# A nanobody against a bacterial BolA family transcriptional regulator

The target, a BolA family transcriptional regulator: MESRKEIIQQKLSVLNPHILEIIDQSANHVGHFDNHNNGESHFLLKIKADQLNILKSIEQHRLINDLLKDEFNKGLHALSIVIIK

The starting nanobody: EVQLVESGGGVVQPGGSLRLSCAASGFTSSRNIWYWYRQAAGIERELIASIESDGTTYYVKSVKGRFTISRDNSENTMYLQMNSLRAEDTGLYYCAKFELLNDDDDSDYQEFTNYWGQGTLVTVSS

Computed backbone of the complex, before any changes:
């Protein structure tokens, strides 16, 4: 079974990123939304991609969240995104 | 960490009104965007309205004129006033908050954080 990190990497690969780092931060947030499976709920993305760097901030957000929308339905609670120019 | 809690969902008849609330806890940046999304059964989650920290609003065509988004920064709360409700407005309503932490064009990077609530159910039926 693929981890959420692996799923995020696959879904964001369509952007052909020059840099893609995916960091599971869920251990820093134990105690909230964790009365089930506590893993894989909080992630930090660091990403550099030409397709993102031509977009305004709200469009960057919408594109990434649209690509990952199924994960928000499946337990992804928070996503921090660093877009590298 | 920010937590978002939606409330105000319920069952109403067509033509009725509801007011949804989304309360946030935790730190908030000076530049942020609140969103309402909804999801009907078998349909992808859709954006319906947003409000930026400067008060700028956006509505999709299907709700414009019927729904009003607002925010109360002192209570760290966003609202959605829903009037003239229709059966097609039935669905699970999620709030989301998007924090813009660094959007300086001279910076080597831009940084955001977004959070989602768990949803509040709205049912419009006779």
């Amino acid at each position: 079974m693929e981890s959420r990190k692996e799923i995020i990497q696959q879904k964001l690969s369509v952007l052909n990123p020059h840099i893609l780092e995916i960091i599971d931060q869920s251990a820093n947030h134990v105690g909230h939304f964790d009365n089930h499976n506590n893993g894989e709920s909080h992630f930090l993305l660091k990403i550099k991609a030409d397709q993102l760097n031509i977009l305004k901030s709200i469009e960057q957000h919408r594109l990434i969240n649209d690509l990952l929308k199924d994960e928000f339905n499946k337990g992804l609670h928070a996503l921090s995104i660093v877009i590298i120019k | 960490e920010v937590q978002l809690v939606e409330s105000g969902g319920g069952v109403v008849q067509p033509g009725g009104s509801l007011r949804l609330s989304c309360a946030a806890s935790g730190f908030t940046s000076s530049r942020n965007i609140w969103y309402w999304y909804r999801q009907a059964a078998g349909i992808e989650r859709e954006l319906i309205a947003s409000i930026e920290s400067d008060g700028t609003t956006y509505y999709v065509k299907s709700v414009k004129g019927r729904f009003t988004i607002s925010r109360d920064n002192s209570e760290n709360t966003m609202y959605l006033q829903m009037n003239s409700l229709r059966a097609e407005d039935t669905g699970l309503y999620y709030c989301a908050k998007f924090e813009l932490l660094n959007d300086d064009d001279d910076s080597d990077y831009q940084e955001f954080t977004n959070y989602w609530g768990q949803g509040t159910l709205v049912t419009v039926s006779s």

The nanobody's CDR3 pairs backbone to backbone with the target's H77–K85 stretch, most of which is a strand. Side chains from CDR1, CDR3 and the framework reach the neighbouring helical surface, including target I58, Q60, H61 and F72. Numbering is sequential along each chain and follows no antibody scheme.

All structures here are computed, and each change in binding reflects a prediction model's assessment of the interface rather than a measurement. Edits are always to the binder, and each design is compared with the reference, the best design so far.

## The helix face and the adjoining strand

Binder F98 and N114 both rest against target H61, and N114 pairs its backbone with target L79. What do F98W and N114I do together?

Result: Predicted affinity increases, and this design becomes the reference. W98 reaches target S57 as well as H61, I114 keeps the old contacts, and binder Y37 gains a hydrogen bond to target N65. More nonpolar surface around H61 may help, though neither edit can be credited alone.

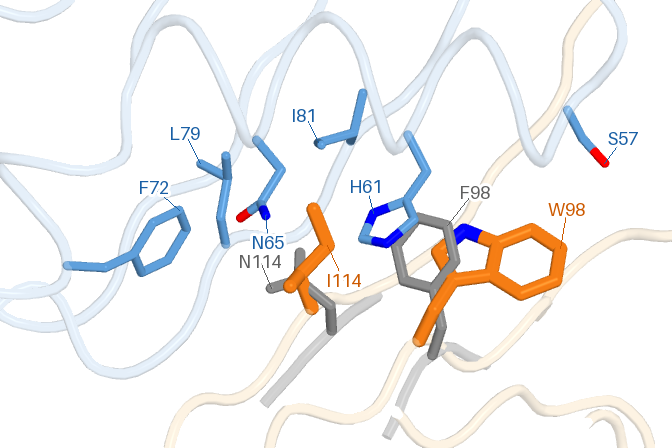
N114I and F98W, with old side chains gray, new ones orange, and target residues including S57, H61 and L79 blue. Only one of the repeated predictions is pictured each time, with dashes for its possible hydrogen bonds; the text counts only contacts that most of the models share.

Binder Y109 lies against target V82, while I114 touches target H61 and pairs with L79. How does Y109W with I114R fare?

Result: Predicted affinity decreases, and the reference stays. The model cannot place this binder reliably, so there are no contacts to explain the loss.

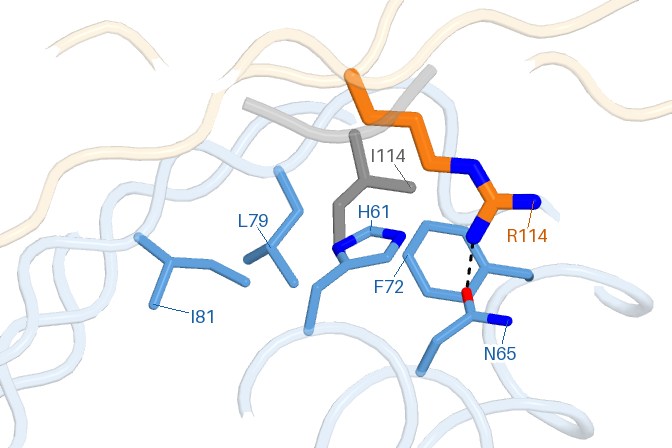
I114R beside target H61, N65, F72 and L79.

What about Y35R with Y109R, replacing a tyrosine that packs against and hydrogen-bonds to target H61 and another that covers target V82?

Result: The pair decreases predicted affinity and is dropped. Exchanging rings for flexible, charged side chains may cost packing, but the modelled pose is too uncertain to tell.

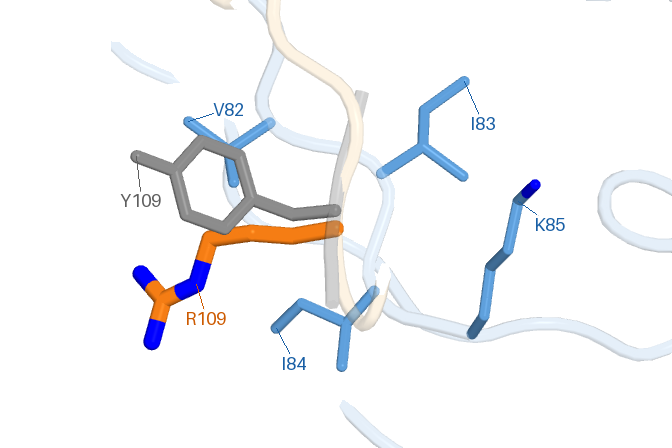
Y109R alongside target V82, I83, I84 and K85.

Suppose Y35S is the only edit, keeping a hydroxyl but removing the ring that meets target H61. What follows?

Result: Predicted affinity decreases, so Y35 stays. S35 makes no stable target contact, binder F112 loses its packing on target Q60 and H61, and binder I114 also leaves H61. Serine is probably too short to reach the helix or support its neighbours.

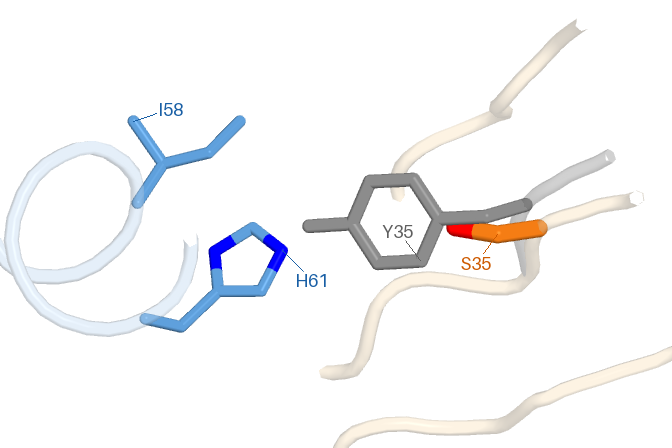
Y35S near target I58 and H61.

Binder T113 both touches and hydrogen-bonds to target S80. What happens when T113S removes its methyl group?

Result: Predicted affinity is about the same, and the reference keeps threonine. S113 loses the packing but retains the hydrogen bond, suggesting that the methyl contributes little.

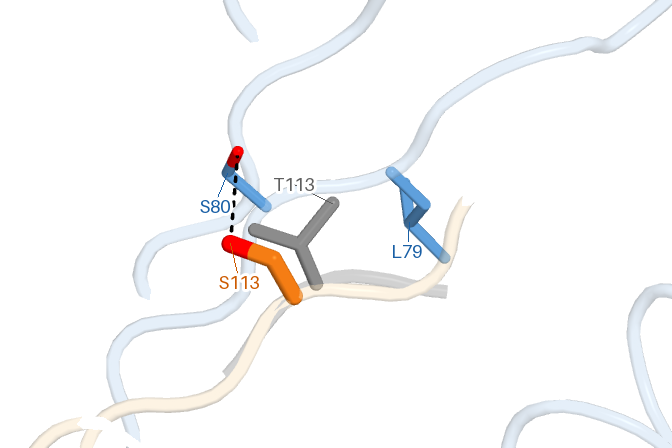
T113S next to target L79 and S80.

Binder E111 leans on target V82, and I114 on target H61. What if E111I and I114S make the first nonpolar and the second polar?

Result: Predicted affinity decreases, and neither edit is kept. I111 still meets V82 and S114 hydrogen-bonds to target H61 and N65, but binder F112 no longer touches target Q60. The new bonds may not repay the lost packing, although the two edits' effects cannot be separated.

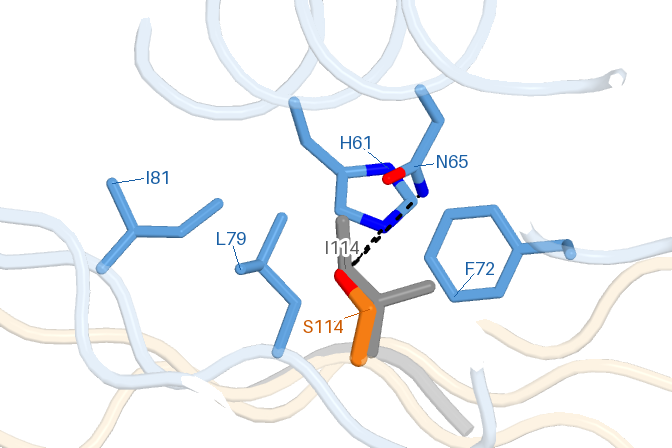
I114S among target H61, N65, F72 and L79.

## Between target Q60, H61 and I81

Binder F112 sits where helix meets strand, touching target Q60, H61, I81 and I83. What does F112W do there?

Result: Predicted affinity increases greatly, making this the reference. W112 keeps the backbone pairing with target I81, reaches I64 and hydrogen-bonds to Q60. Binder W98 now touches target I58, and binder D103 and Q110 bond to target S57. Tryptophan plausibly suits this partly polar site because its ring carries an NH donor that phenylalanine lacks.

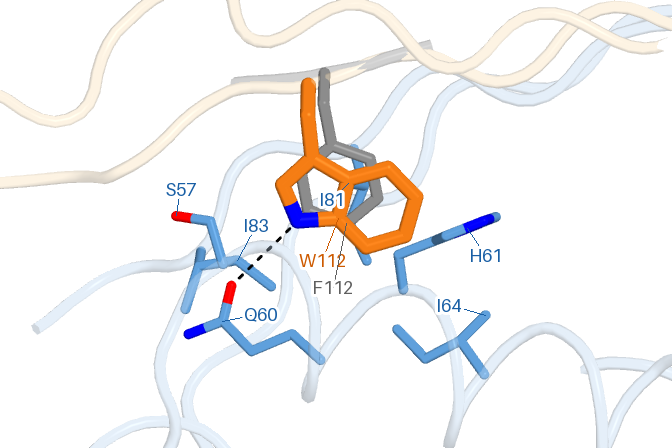
F112W amid target Q60, H61, I64, I81 and I83.

Arginine is also large and donates hydrogen bonds. What comes of W112R, replacing the ring that bonds to target Q60 and touches I64 and I81?

Result: A large decrease in predicted affinity leaves W112 in place. R112 keeps the backbone pairing, but bonds to target S57 and touches I83, giving up Q60, H61 and I64. Binder I33, Y35 and W98 also lose helix contacts. The charged tip probably fits poorly where the ring sat.

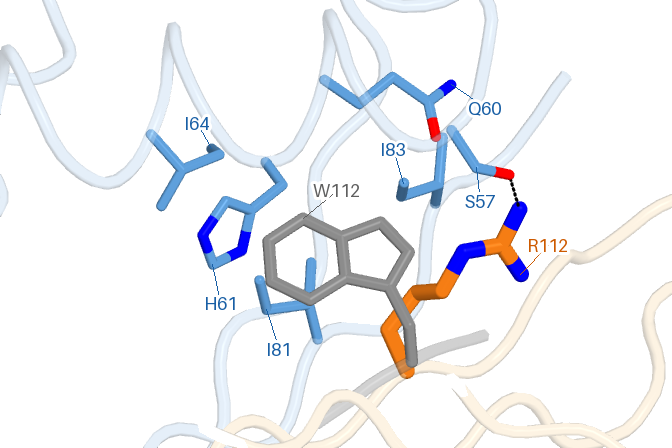
W112R with target S57, Q60, I81 and I83.

Binder W98 spans target S57, I58 and H61. How does the smaller, polar side chain of W98N compare?

Result: Predicted affinity decreases sharply, so W98 stays. N98 touches only H61, and binder Y35 loses its hydrogen bond to that residue. New contacts elsewhere apparently cannot replace a broad ring lying across the helix.

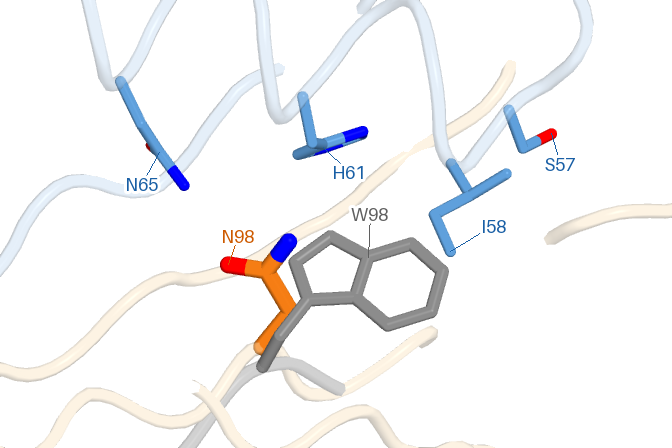
W98N facing target S57, I58 and H61.

## Along the strand and across the helix

Binder Q110 hydrogen-bonds to target S57 and Q60 and lies against I83 and K85, while binder T113 touches target S80. What do Q110M and T113V bring?

Result: Together they decrease predicted affinity greatly and are dropped. M110 retains only the backbone pairing with target I83, V113 still touches S80, and binder D103 loses its bond to target S57. Both edits remove polar groups, and either could be responsible.

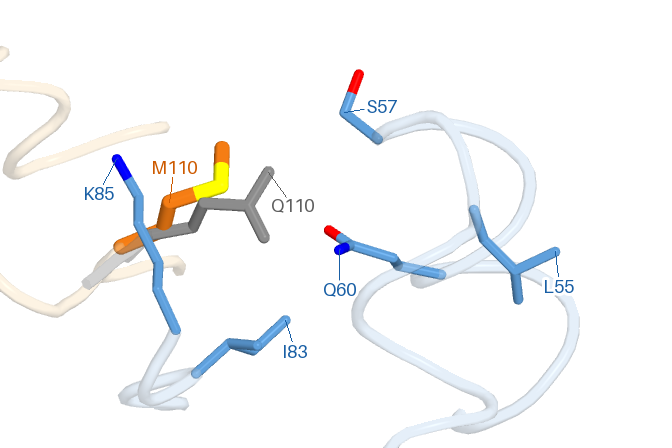
Q110M near target S57, Q60, I83 and K85.

Binder Y115 rests on target A78. What is the effect of Y115F, which removes its hydroxyl?

Result: Predicted affinity holds about steady, and the reference is unchanged. F115 still rests on A78, so the ring seems sufficient for this contact.

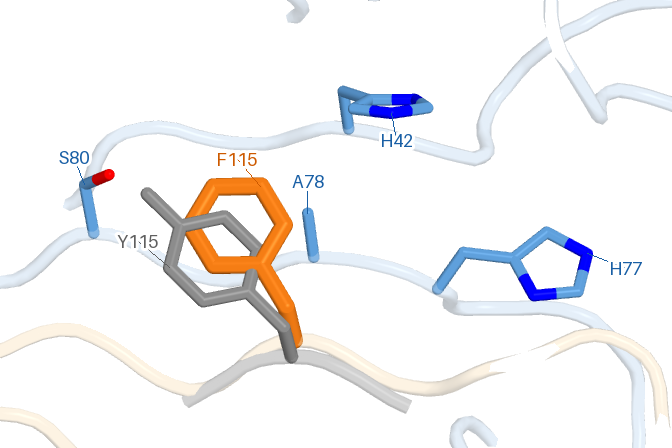
Y115F beside target H42, H77, A78 and S80.

In CDR1, I33 meets target I58. How does the interface respond to I33H?

Result: Predicted affinity decreases steeply, and I33 is retained. H33 still touches I58, but contacts shift elsewhere: binder W98 leaves target S57 and binder E1 leaves target H29, while binder Y35, Y37 and L47 gain helix contacts. A polar ring may match I58 less well than an aliphatic side chain, altering how the nanobody sits.

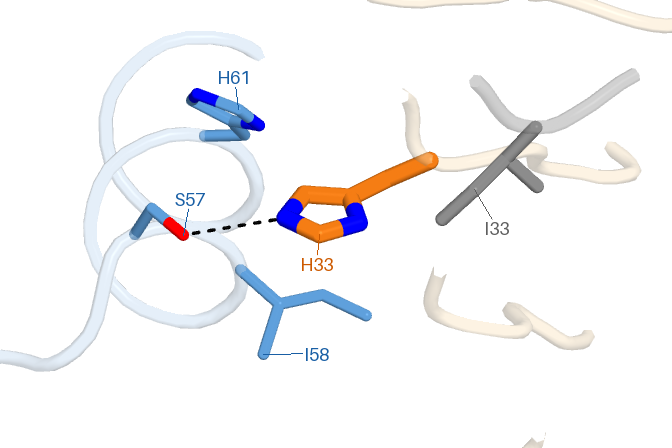
I33H opposite target S57, I58 and H61.

## The CDR3 loop near target S57 and K85

Binder D104 makes a backbone hydrogen bond with target K85. What happens when D104F puts an aromatic ring here?

Result: Predicted affinity decreases, so D104 stays. F104 lies against target N53, I83 and K85, but binder D103 and Q110 lose their bonds to target S57, and binder S107 its bond to K85. The added packing seems to come at the expense of the loop's hydrogen bonds.

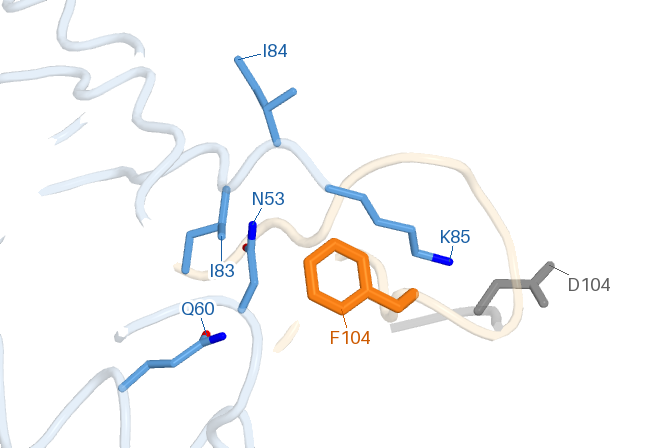
D104F near target N53, I83 and K85, with the old binder laid onto the new pose.

Binder L100 only grazes target S57, whereas Q110 bonds to target S57 and Q60 and touches I83 and K85. Where do L100V and Q110V lead?

Result: Predicted affinity increases, and both edits enter the reference. V100 remains marginal and V110 keeps only the backbone pairing with I83, yet binder D103, Y109 and W112 gain packing on target S57, I84 and I83, respectively. Valine's preference for strand geometry may help, though neither edit is isolated. Losing glutamine's hydrogen bonds is therefore unlikely to explain the earlier Q110M design by itself.

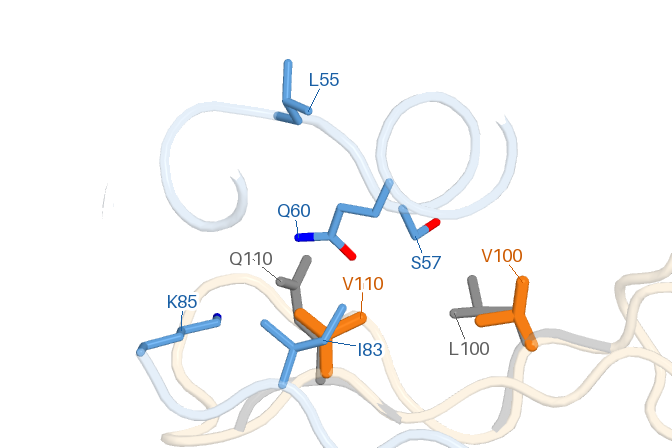
Q110V and L100V with target S57, Q60, I83 and K85.

Binder V110 pairs with target I83, and I114 now nestles against target H61, F72 and L79. What do the longer side chains of V110L and I114M do?

Result: There is a large decrease in predicted affinity, and the reference stands. L110 adds packing on target I83 and K85, but M114 no longer packs against L79, and binder D103 and Y109 lose target S57 and I84, respectively. Both edits remove branching next to the backbone, which may matter for the strand's shape.

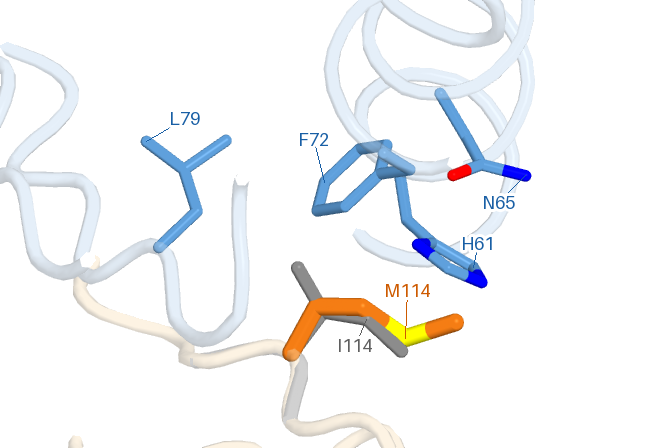
I114M among target H61, N65, F72 and L79.

Binder D103 touches and hydrogen-bonds to target S57, and E111 lies on target V82. What about D103E with E111L?

Result: Predicted affinity is essentially unchanged, and neither edit is carried forward. E103 preserves the hydrogen bond and L111 the V82 contact, suggesting that position 111 need not be charged.

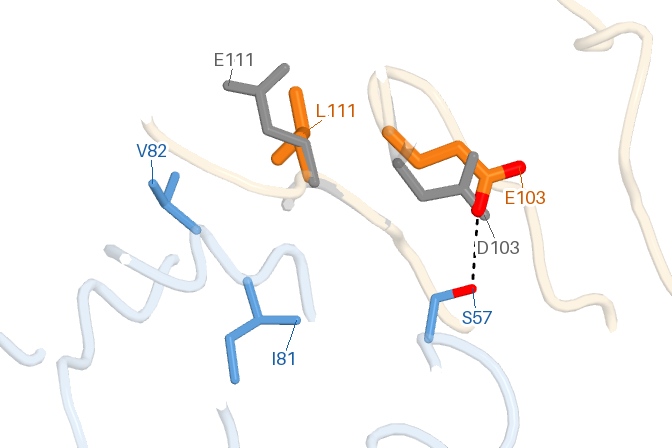
E111L and D103E with target S57, I81 and V82.

Besides D103's bond to target S57, the binder loop has a backbone hydrogen bond between S107 and target K85. How do D103I and S107I fare?

Result: Predicted affinity decreases greatly, and both are dropped. No dependable pose emerges, so it is only a guess that bulky nonpolar side chains disturb this polar loop.

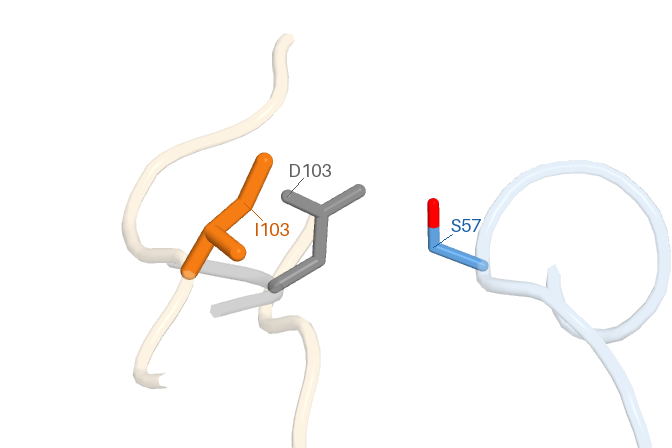
D103I near target S57, with the variant laid onto the earlier design's pose.

## The helix from target S57 to I64

Binder W112 bonds to target Q60 and packs against Q60, H61, I64, I81 and I83. What does W112Q do?

Result: Predicted affinity stays about level, and the reference keeps tryptophan. Q112 packs only against I81, but retains the backbone pairing and the Q60 hydrogen bond. Tryptophan and glutamine make that bond while phenylalanine and arginine do not, so it may matter more than bulk.

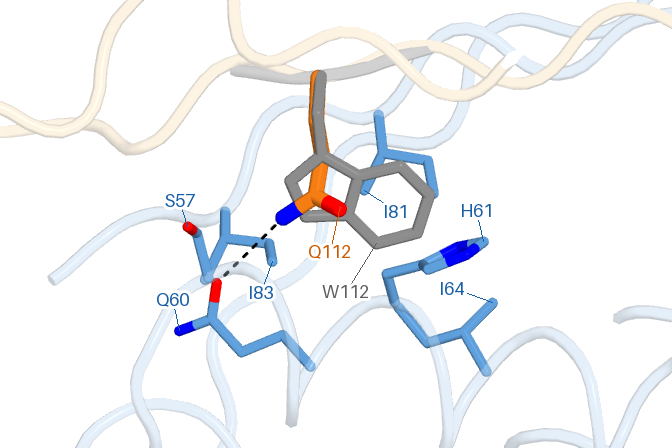
W112Q amid target Q60, H61, I64 and I81.

Binder W98 covers target S57, I58 and H61, and V110 pairs with target I83. What follows from W98F with V110G?

Result: Predicted affinity decreases, and the edits are not kept. Both positions retain their partners, but binder D103, Y109 and E111 lose packing on target S57, I84 and V82, respectively. Glycine may loosen the strand, or the smaller ring may cover the helix less fully.

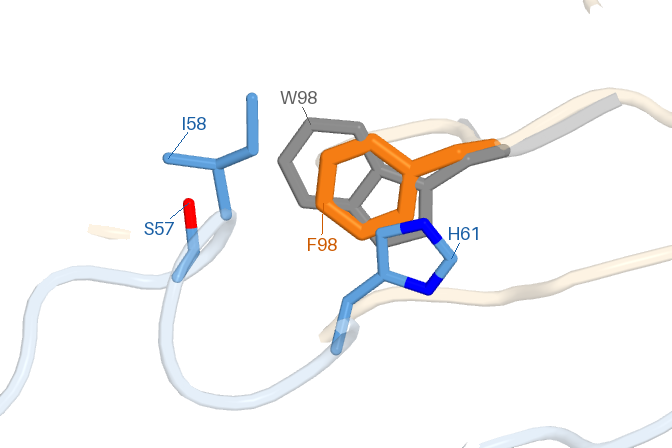
W98F facing target S57, I58 and H61.

## What the target wants from a binder

The best design overall carries F98W, L100V, Q110V, F112W and N114I. Its interface is modelled with confidence, and its predicted affinity is far above the start's.

Its sequence: EVQLVESGGGVVQPGGSLRLSCAASGFTSSRNIWYWYRQAAGIERELIASIESDGTTYYVKSVKGRFTISRDNSENTMYLQMNSLRAEDTGLYYCAKWEVLNDDDDSDYVEWTIYWGQGTLVTVSS

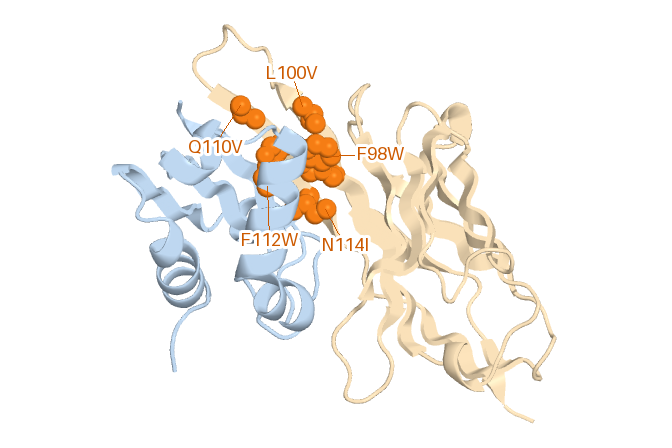
The whole final complex, with the target pale blue, the binder pale orange and side chains that differ from the start as orange spheres.

The predictions favor a CDR3 that pairs with the target strand while side chains cover the adjacent helix. Single edits give the clearest guidance: a broad ring at binder 98 across target S57, I58 and H61, an aliphatic residue at 33 against I58, and tyrosine at 35 reaching H61. At binder 112 they favor a neutral side chain that hydrogen-bonds to target Q60, either tryptophan or glutamine.

Paired edits suggest, less firmly, valine at binder 110 and isoleucine at 114, both branched next to the backbone, and a polar loop with aspartate or glutamate at 103 bonding to target S57. The binder tolerates leucine at 111, serine at 113 and phenylalanine at 115.

The predictions argue against arginine at binder 112, small polar residues at 35 or 98, histidine at 33, and bulky nonpolar residues in the 103–107 loop. An added contact is best weighed against what the neighbouring residues lose.